# Reading a Nanobody Interface on the Purine Catabolism Regulatory Protein

The nanobody covers a patch of mixed character: greasy and positively charged side chains on helices, a short loop beside them, and a cluster of acidic residues near one edge. This patch belongs to the purine catabolism regulatory protein, a bacterial transcription regulator. Every structure and every outcome here is computed; nothing has been measured in the laboratory.

Target sequence: MTACPLAGVAAAAAARAEVDRVFDSAQRHPGAIGQVTTVDEARTTVLLDEIVSQVAAQPRLVDPRVRALREQEPMLATTLQAFLDGFGDIGAIAQRLHVHPNTVRYRIRRVEKLLATSLDDPDDRLVLALALRATEV

Starting nanobody sequence: QVQLQESGGGLVQAGGSLRLSCVASGRIPSDYQQVWFRQAPGKERKFVAAIHDGDTMYAESVKGRFTISRDNAKNTVHLQMNSLKPEDTAVYYCHSVRGIGKDQYWGKGTQVTVSS

This is the structural model for those sequences.
């Protein structure tokens, strides 16, 4: 099986585009993409960033109460995002935010009441996590 | 199934007051949040106020002037709007929601116009 010269040009263009996407994602998320040794190792971060970008570009995909939460109750929004990103590790969240674990629990209960949701619901968690990332400054 | 209908909008002078009501055609369960949004011409729909289980949240632009309340016996949500400003001119929408994007109902809106 012999390679066609035009196939080599197309493959090079595709590789270049993928490298550009990894580079752009690394610029936006330097801590998430440490030392990138291959494009495959960065693929999850790039895919998530592309998904979040699509959500951010279509305001109807974001529950407007999430933007309201960020504006009116920023400490609740910050705590919620940490909770979702850290799989609910109260101790780690409390340490990161420099507050008592009971403060984290109180804020999460308050968020659940304000949004009329349970953070045990996996679909609500996923949609909310995307919405919070899409509304980051 | 459930349909929301807003009422109480109209024309009012700056500094005046209006009371909006939102009546549901069926019973809205207690675990639904009740929310008011507003949309000025050519602008995005913006959050105004929410109430769930006695907890309230208000947009900064309306704090101290607007009050949301729920009358469970009448299956009605109210928005008391005091000290109205021309910037409050918008179509006001009632919204009932549970969870994130799962179960939601929207009203058709009521116009509020505040003249200077």
């Amino acid at each position: 099986m012999t390679a066609c010269p035009l196939a080599g040009v197309a493959a090079a263009a595709a590789a270049r585009a993928e490298v550009d996407r990894v580079f752009d994602s690394a610029q936006r998320h330097p801590g998430a993409i440490g030392q990138v040794t291959t494009v495959d190792e960065a693929r999850t971060t790039v895919l998530l960033d592309e998904i979040v970008s699509q959500v951010a570009a279509q305001p109807r995909l974001v529950d407007p109460r999430v933007r309201a939460l960020r504006e009116q109750e920023p400490m609740l929004a910050t705590t919620l995002q940490a909770f979702l990103d850290g799989f609910g590790d109260i101790g780690a969240i409390a340490q990161r935010l420099h507050v008592h674990p009971n403060t984290v629990r109180y804020r999460i209960r308050r968020v659940e009441k304000l949004l009329a949701t349970s953070l045990d619901d996996p679909d609500d968690r996923l949609v909310l996590a995307l919405a919070l990332r899409a509304t980051e400054v | 199934q459930v349909q929301l209908q807003e009422s109480g909008g109209g024309l009012v002078q700056a500094g005046g007051s209006l009371r909006l009501s939102c009546v549901a055609s069926g019973r809205i369960p207690s675990d639904y949040q009740q929310v008011w949004f507003r949309q000025a011409p050519g602008k995005e729909r913006k959050f105004v106020a929410a109430i769930h289980d006695g907890d309230t949240m208000y947009a900064e632009s309306v704090k101290g002037r607007f009050t949301i309340s729920r009358d469970n016996a009448k299956n009605t949500v109210h928005l008391q709007m005091n000290s109205l400003k021309p910037e409050d001119t918008a179509v006001y929408y009632c919204h009932s929601v549970r969870g994130i994007g799962k179960d939601q109902y929207w009203g058709k809106g009521t116009q509020v116009t505040v003249s200077s």

Residues are numbered sequentially along each chain, not by an antibody scheme.

In the starting model, the binder's Met57 packs on target residues Leu69 and Gln72, and its Phe37 and Phe47 cover Pro64 and Ala68. Binder Asp53 and Asp55 pair with the target's positive Lys113. In the third binding loop (CDR3), Ile100 sits against Asp124, Val127 and Leu128, while Lys102 pairs with Asp121 and Asp124. The parent sequence is whichever design the next candidate is built from; at first, it is the starting nanobody.

## Arginine in place of Asp31, valine in place of Ala59

This candidate carries two edits. In the parent sequence, Asp31 in CDR1 only grazes the target's Ala116, and Ala59 in CDR2 only grazes Gln72. How does changing both affect predicted binding?

Result: The candidate is expected to be a weaker binder, so the parent sequence stays. The model offers no bound arrangement reliable enough to show new contacts. Both old contacts are slight, so they do not explain the loss, and the edits cannot be told apart.

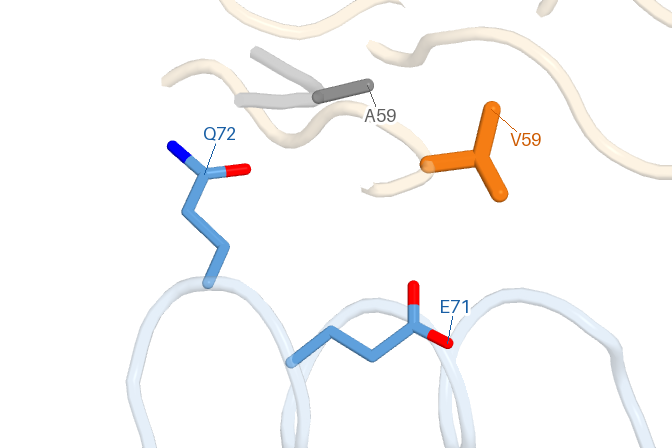
Valine in place of the binder's Ala59, with target residues Glu71 and Gln72; the old side chain is gray, the new one orange and the target blue. In every panel, a dashed line is a polar contact in that particular model; the description keeps to bonds found in a majority of the models.

## Arginine in place of Gly99

Gly99 lies in CDR3. Its backbone hydrogen-bonds to the target's Arg65 and to the backbone of Ala116. Can this position carry a long, charged side chain?

Result: Computed binding goes down sharply, and the edit is dropped. No trustworthy pose emerges, so the new contacts are unknown. A likely reason is bulk: glycine has no side chain, and arginine may not fit where the backbone sits so close to the target.

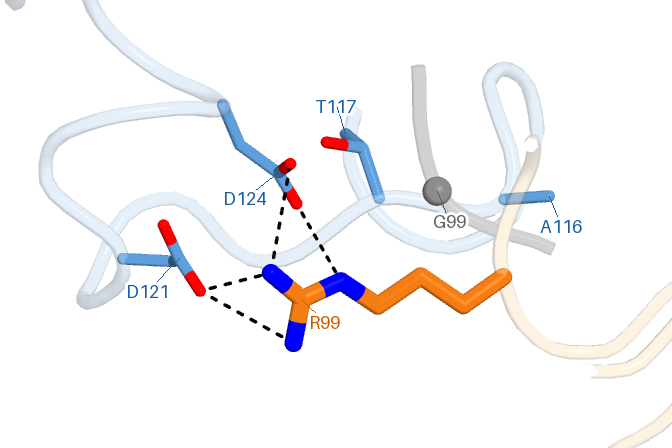
Arginine in place of the binder's Gly99, with target residues Ala116, Thr117, Asp121 and Asp124.

## Histidine in place of Ile100

Ile100, also in CDR3, packs on the target's Asp124, Val127 and Leu128. Does a more polar ring serve as well there?

Result: The candidate scores far below the parent sequence, which is kept. The predicted binding mode is too uncertain to read contacts from. Histidine's polarity probably suits the greasy Val127 and Leu128 less well than isoleucine does.

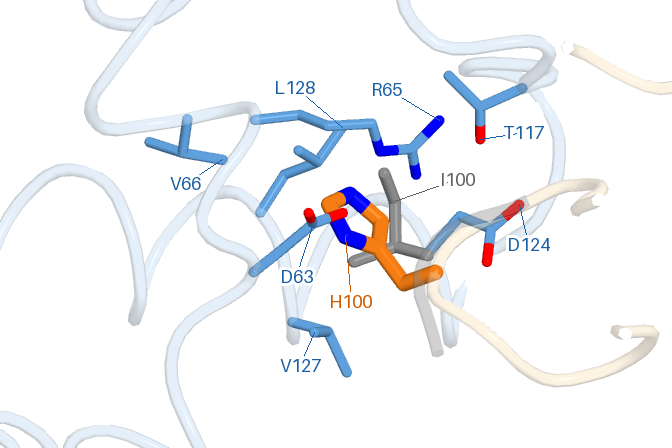
Histidine in place of the binder's Ile100, with target residues including Asp63, Arg65, Asp124, Val127 and Leu128.

## Threonine in place of Arg98

Arg98 in CDR3 makes only marginal contact with the target's Ala116. Is its long, positive side chain expendable?

Result: Predicted affinity falls, and arginine stays. The model does not settle on a dependable complex. So slight a contact does not account for the drop, and the cause remains open.

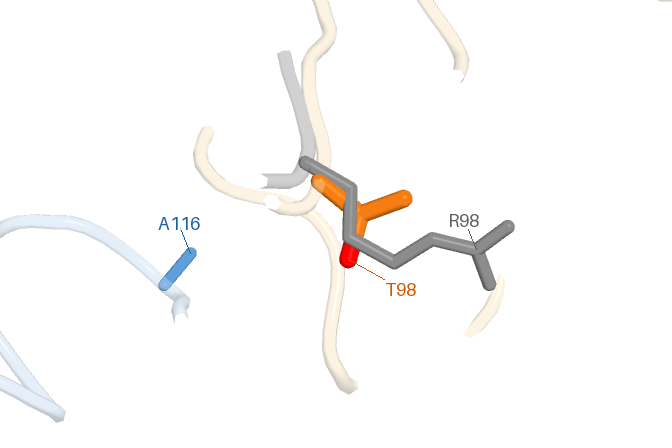
Threonine in place of the binder's Arg98, with target residue Ala116.

## Glutamate in place of Asp55

Asp55 in CDR2 forms salt bridges with the target's Arg110 and Lys113. Glutamate keeps the negative charge but is slightly longer. Does the extra length matter?

Result: The candidate outperforms the parent sequence in silico and becomes the new parent. Glu55 keeps the salt bridge with Arg110 and packs on Arg110, Lys113 and Leu114. Elsewhere, Met57 gains contact with Glu73, while Asp53 loses its salt bridge with Lys113. The longer side chain probably helps by covering more of the surface.

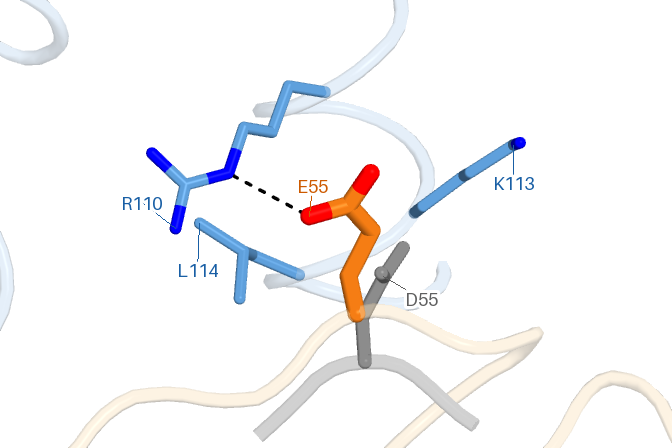
Glutamate in place of the binder's Asp55, with target residues Arg110, Lys113 and Leu114.

## Glutamine in place of Glu55

The parent sequence now has Glu55, which pairs with Arg110 and packs on Arg110, Lys113 and Leu114. Glutamine is about the same size but uncharged. What does removing the charge do?

Result: Predicted affinity barely moves, and Glu55 is retained. Gln55 packs on the same three target residues and has a hydrogen bond to Arg110 instead of the salt bridge. This suggests that size and polarity can largely stand in for charge here.

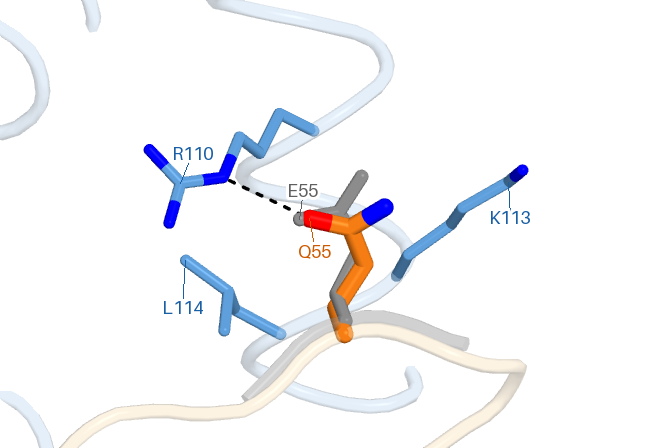
Glutamine in place of the binder's Glu55, with target residues Arg110, Lys113 and Leu114.

## Arginine in place of Ile100

In the current parent sequence, Ile100 packs on the target's Leu115, Thr117, Asp124, Val127 and Leu128. Acidic residues lie nearby. Could a positive side chain exploit them?

Result: The candidate is expected to be a much weaker binder, and isoleucine remains. No convincing pose is available to show where Arg100 goes. Any attraction to the acids apparently does not make up for placing a charge among greasy neighbors.

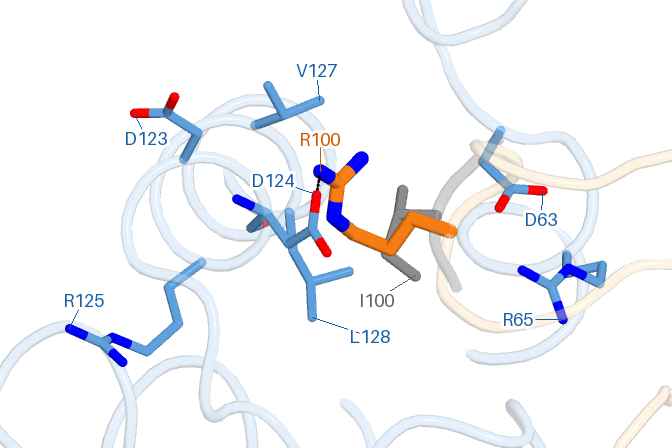
Arginine in place of the binder's Ile100, with target residues including Asp63, Asp123, Asp124, Val127 and Leu128.

## Glutamate in place of Gln33, serine in place of Val35

Two CDR1 edits come together. The side chain of Gln33 hydrogen-bonds to the target's Arg65 and to the backbone of Leu114; Val35 just reaches Arg65. Does an acid beside Arg65 improve matters?

Result: Computed binding drops steeply, leaving the parent sequence unchanged. The model gives no firm placement for either new residue. Glutamate lacks glutamine's amide group, which may matter for the paired hydrogen bonds, but the two edits' effects cannot be separated.

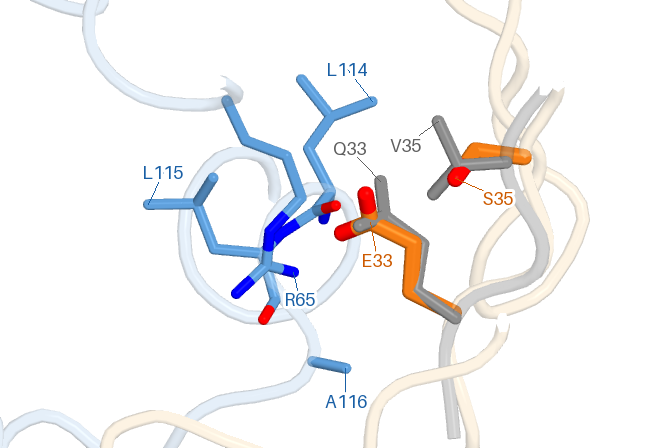
Glutamate in place of the binder's Gln33 and serine in place of Val35, laid onto the earlier design's pose, with target residues Arg65, Leu114, Leu115 and Ala116.

## Glutamine in place of Asp31, leucine in place of Gly99

Asp31 still only skims the target's Ala116. The backbone of Gly99 still bonds to Arg65 and to the backbone of Ala116. Does this pair of edits, uncharged at both positions, fare well?

Result: The candidate underperforms by a wide margin in silico and is set aside. Its bound state is not predicted with confidence. Leucine adds bulk at position 99, which may be the problem, though the edit at Asp31 could contribute.

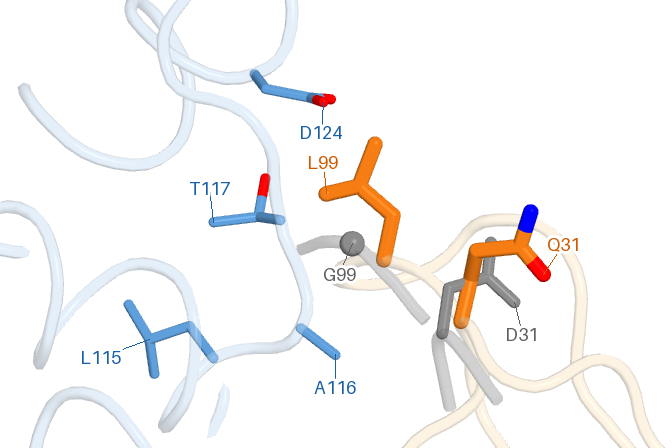
Leucine in place of the binder's Gly99 and glutamine in place of Asp31, with target residues Leu115, Ala116, Thr117 and Asp124.

## Aspartate in place of Glu55, tryptophan in place of Met57

One edit restores the starting residue at position 55, where Glu55 packs on Arg110, Lys113 and Leu114 and pairs with Arg110. The other replaces Met57, which packs on the target's Ala68, Leu69, Gln72 and Glu73. What does the combination do?

Result: Predicted affinity rises by a large margin, and both edits are carried forward. Trp57 packs on Arg65, Ala68, Leu114 and Leu115, while Asp55 only grazes Lys113. His52 and Asp53 lose their packing on Lys113. The new parent sequence differs from the starting nanobody only at Trp57, so the predicted gain over that start belongs to tryptophan, probably through its broad aromatic surface. Against the Glu55 parent, the two effects are not separated.

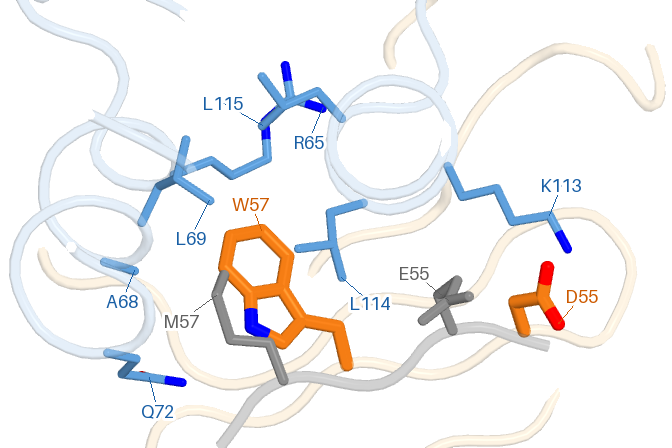
Tryptophan in place of the binder's Met57 and aspartate in place of Glu55, with target residues including Arg65, Ala68, Leu69, Leu114 and Leu115.

## Asparagine in place of Asp55

Beside Trp57, Asp55 has only a slight contact with the target's Lys113. Is its negative charge still useful?

Result: The candidate scores level with the parent sequence, and aspartate stays. Asn55 also touches Lys113 only lightly. With so little contact on either side of the edit, the charge probably contributes little here.

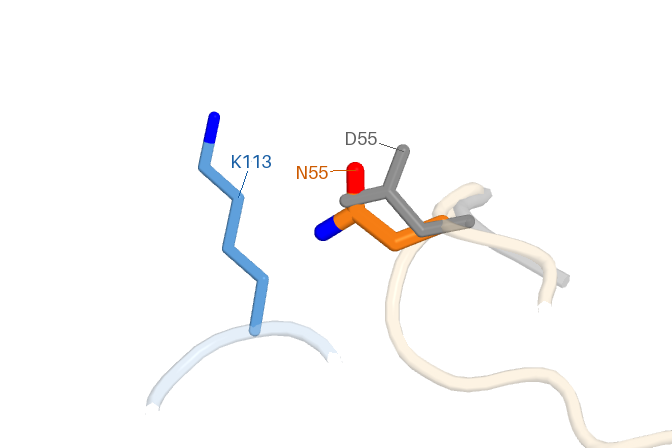
Asparagine in place of the binder's Asp55, with target residue Lys113.

## Leucine in place of Ile100

Ile100 packs on the target's Leu115, Thr117, Asp124, Val127 and Leu128, and its backbone hydrogen-bonds to Asp124. Does another greasy side chain of the same size do the job?

Result: Computed binding is essentially unchanged, and isoleucine is kept. Leu100 retains the backbone hydrogen bond and packs on Asp124 and Leu128. The shared greasy character probably matters more than the exact shape.

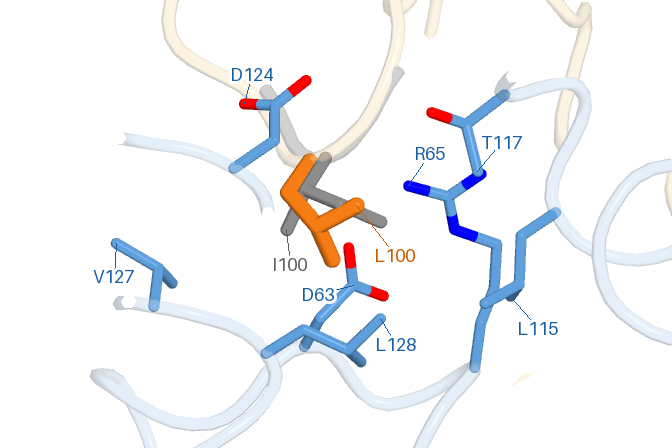
Leucine in place of the binder's Ile100, with target residues including Leu115, Thr117, Asp124, Val127 and Leu128.

## Tyrosine in place of Gln33

The side chain of Gln33 hydrogen-bonds to Arg65 and to the backbone of Leu114, and it packs on Ala116. Tyrosine offers a larger aromatic surface. Is that a good exchange?

Result: The candidate is expected to be a far weaker binder, and glutamine stays. The computed complex is too doubtful to reveal any replacement contacts. Tyrosine, too, lacks the amide group, so the original hydrogen bonds may be lost.

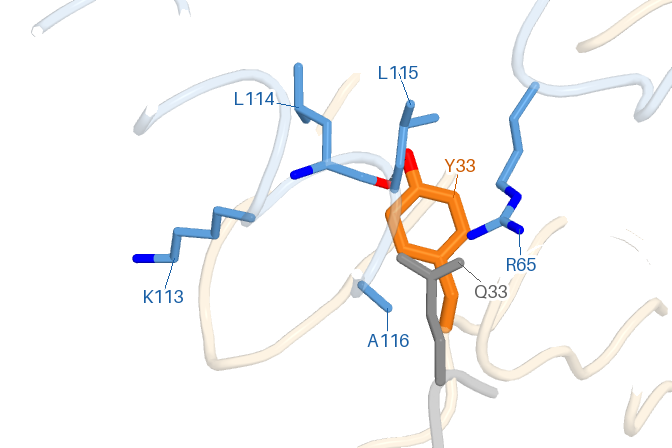
Tyrosine in place of the binder's Gln33, with target residues including Arg65, Leu114, Leu115 and Ala116.

## Tyrosine in place of His95

His95, at the start of CDR3, has no steady contact with the target. Can a different ring find a use here?

Result: The candidate scores above the parent sequence and replaces it. Tyr95 packs on the target's Pro64. Elsewhere, Lys46 gains a salt bridge with Glu71, while Glu44 loses one with Arg67. The new aromatic contact with proline is a plausible source of the gain.

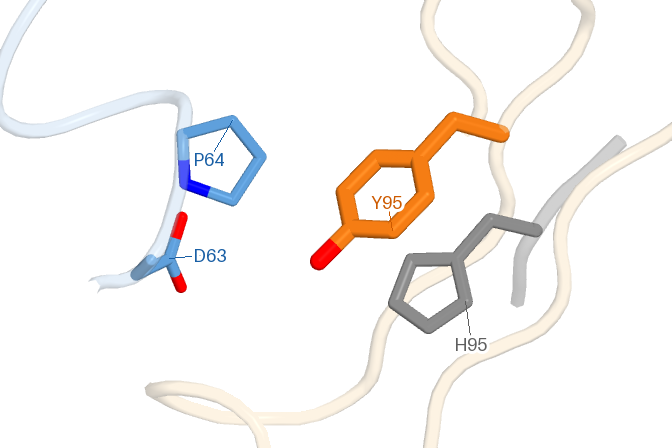
Tyrosine in place of the binder's His95, with target residues Asp63 and Pro64.

## Alanine in place of Gly101

Gly101 in CDR3 lightly touches the target's Asp63. Does one small methyl group change anything?

Result: Predicted affinity holds steady, and glycine stays. The backbone of Ala101 gains a hydrogen bond to Asp63, but Ile100 loses its packing on Leu115. These changes may offset each other.

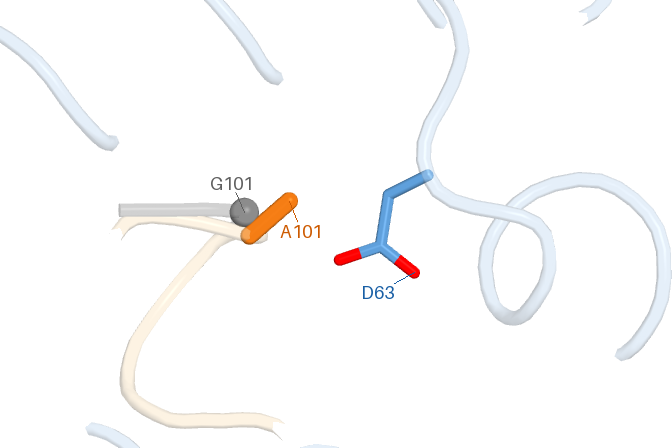
Alanine in place of the binder's Gly101, with target residue Asp63.

## Tyrosine in place of Lys102

Lys102 forms salt bridges with the target's Asp121 and Asp124. How much do they matter to the prediction?

Result: The candidate is predicted to bind about as well as the parent sequence, which remains in place. Tyr102 has no steady target contact, and Ile100 loses its packing on Leu115 and Thr117. The salt bridges probably add little overall, perhaps because they lie in water's reach.

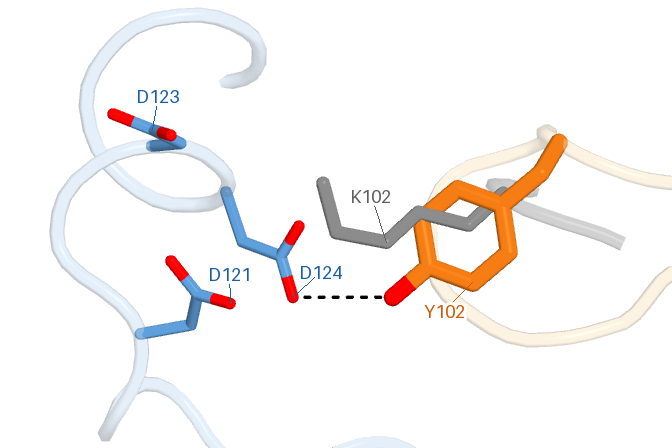
Tyrosine in place of the binder's Lys102, with target residues Asp121, Asp123 and Asp124.

## The best design and what this target wants

The best-scoring design carries tryptophan in place of Met57 and tyrosine in place of His95. It is predicted to bind far better than the starting nanobody.

Final nanobody sequence: QVQLQESGGGLVQAGGSLRLSCVASGRIPSDYQQVWFRQAPGKERKFVAAIHDGDTWYAESVKGRFTISRDNAKNTVHLQMNSLKPEDTAVYYCYSVRGIGKDQYWGKGTQVTVSS

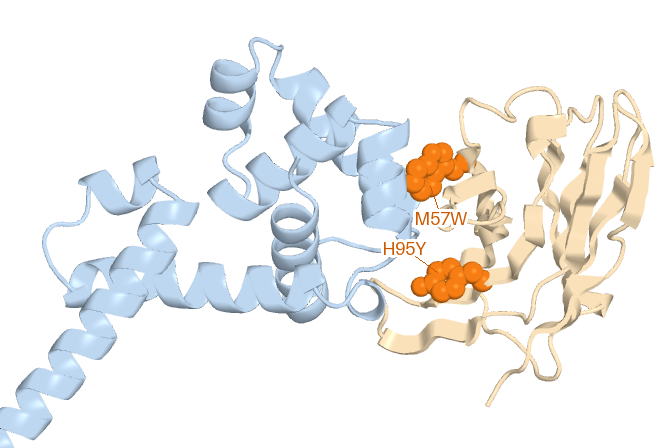
The whole final complex, with the target pale blue, the binder pale orange and the side chains that differ from the start shown as orange spheres.

The predictions favor broad aromatic side chains where the binder meets the greasy helix surface: tryptophan at position 57, over Ala68, Leu69 and Leu114, and tyrosine at position 95, against Pro64.

Position 100 calls for a greasy, medium-sized side chain. Isoleucine and leucine score alike, whereas histidine and arginine score far worse, even with acids nearby.

Position 33 favors glutamine, which reaches both Arg65 and the backbone of Leu114. Tyrosine fails there in the predictions; glutamate does too, but only alongside a second edit. Position 99 favors glycine. Arginine alone is strongly disfavored, and leucine is suspect, though it was tried only with a change at Asp31.

Position 55 is forgiving: polar side chains work with or without a charge, and glutamate's advantage over aspartate appears only beside Met57. Positions 101 and 102 also tolerate the single edits tried, so a visible salt bridge is not proof of a large contribution. Arg98 is best kept, though its contacts do not say why. The paired edit at Asp31 and Ala59 is unfavorable, but which residue is responsible remains unknown.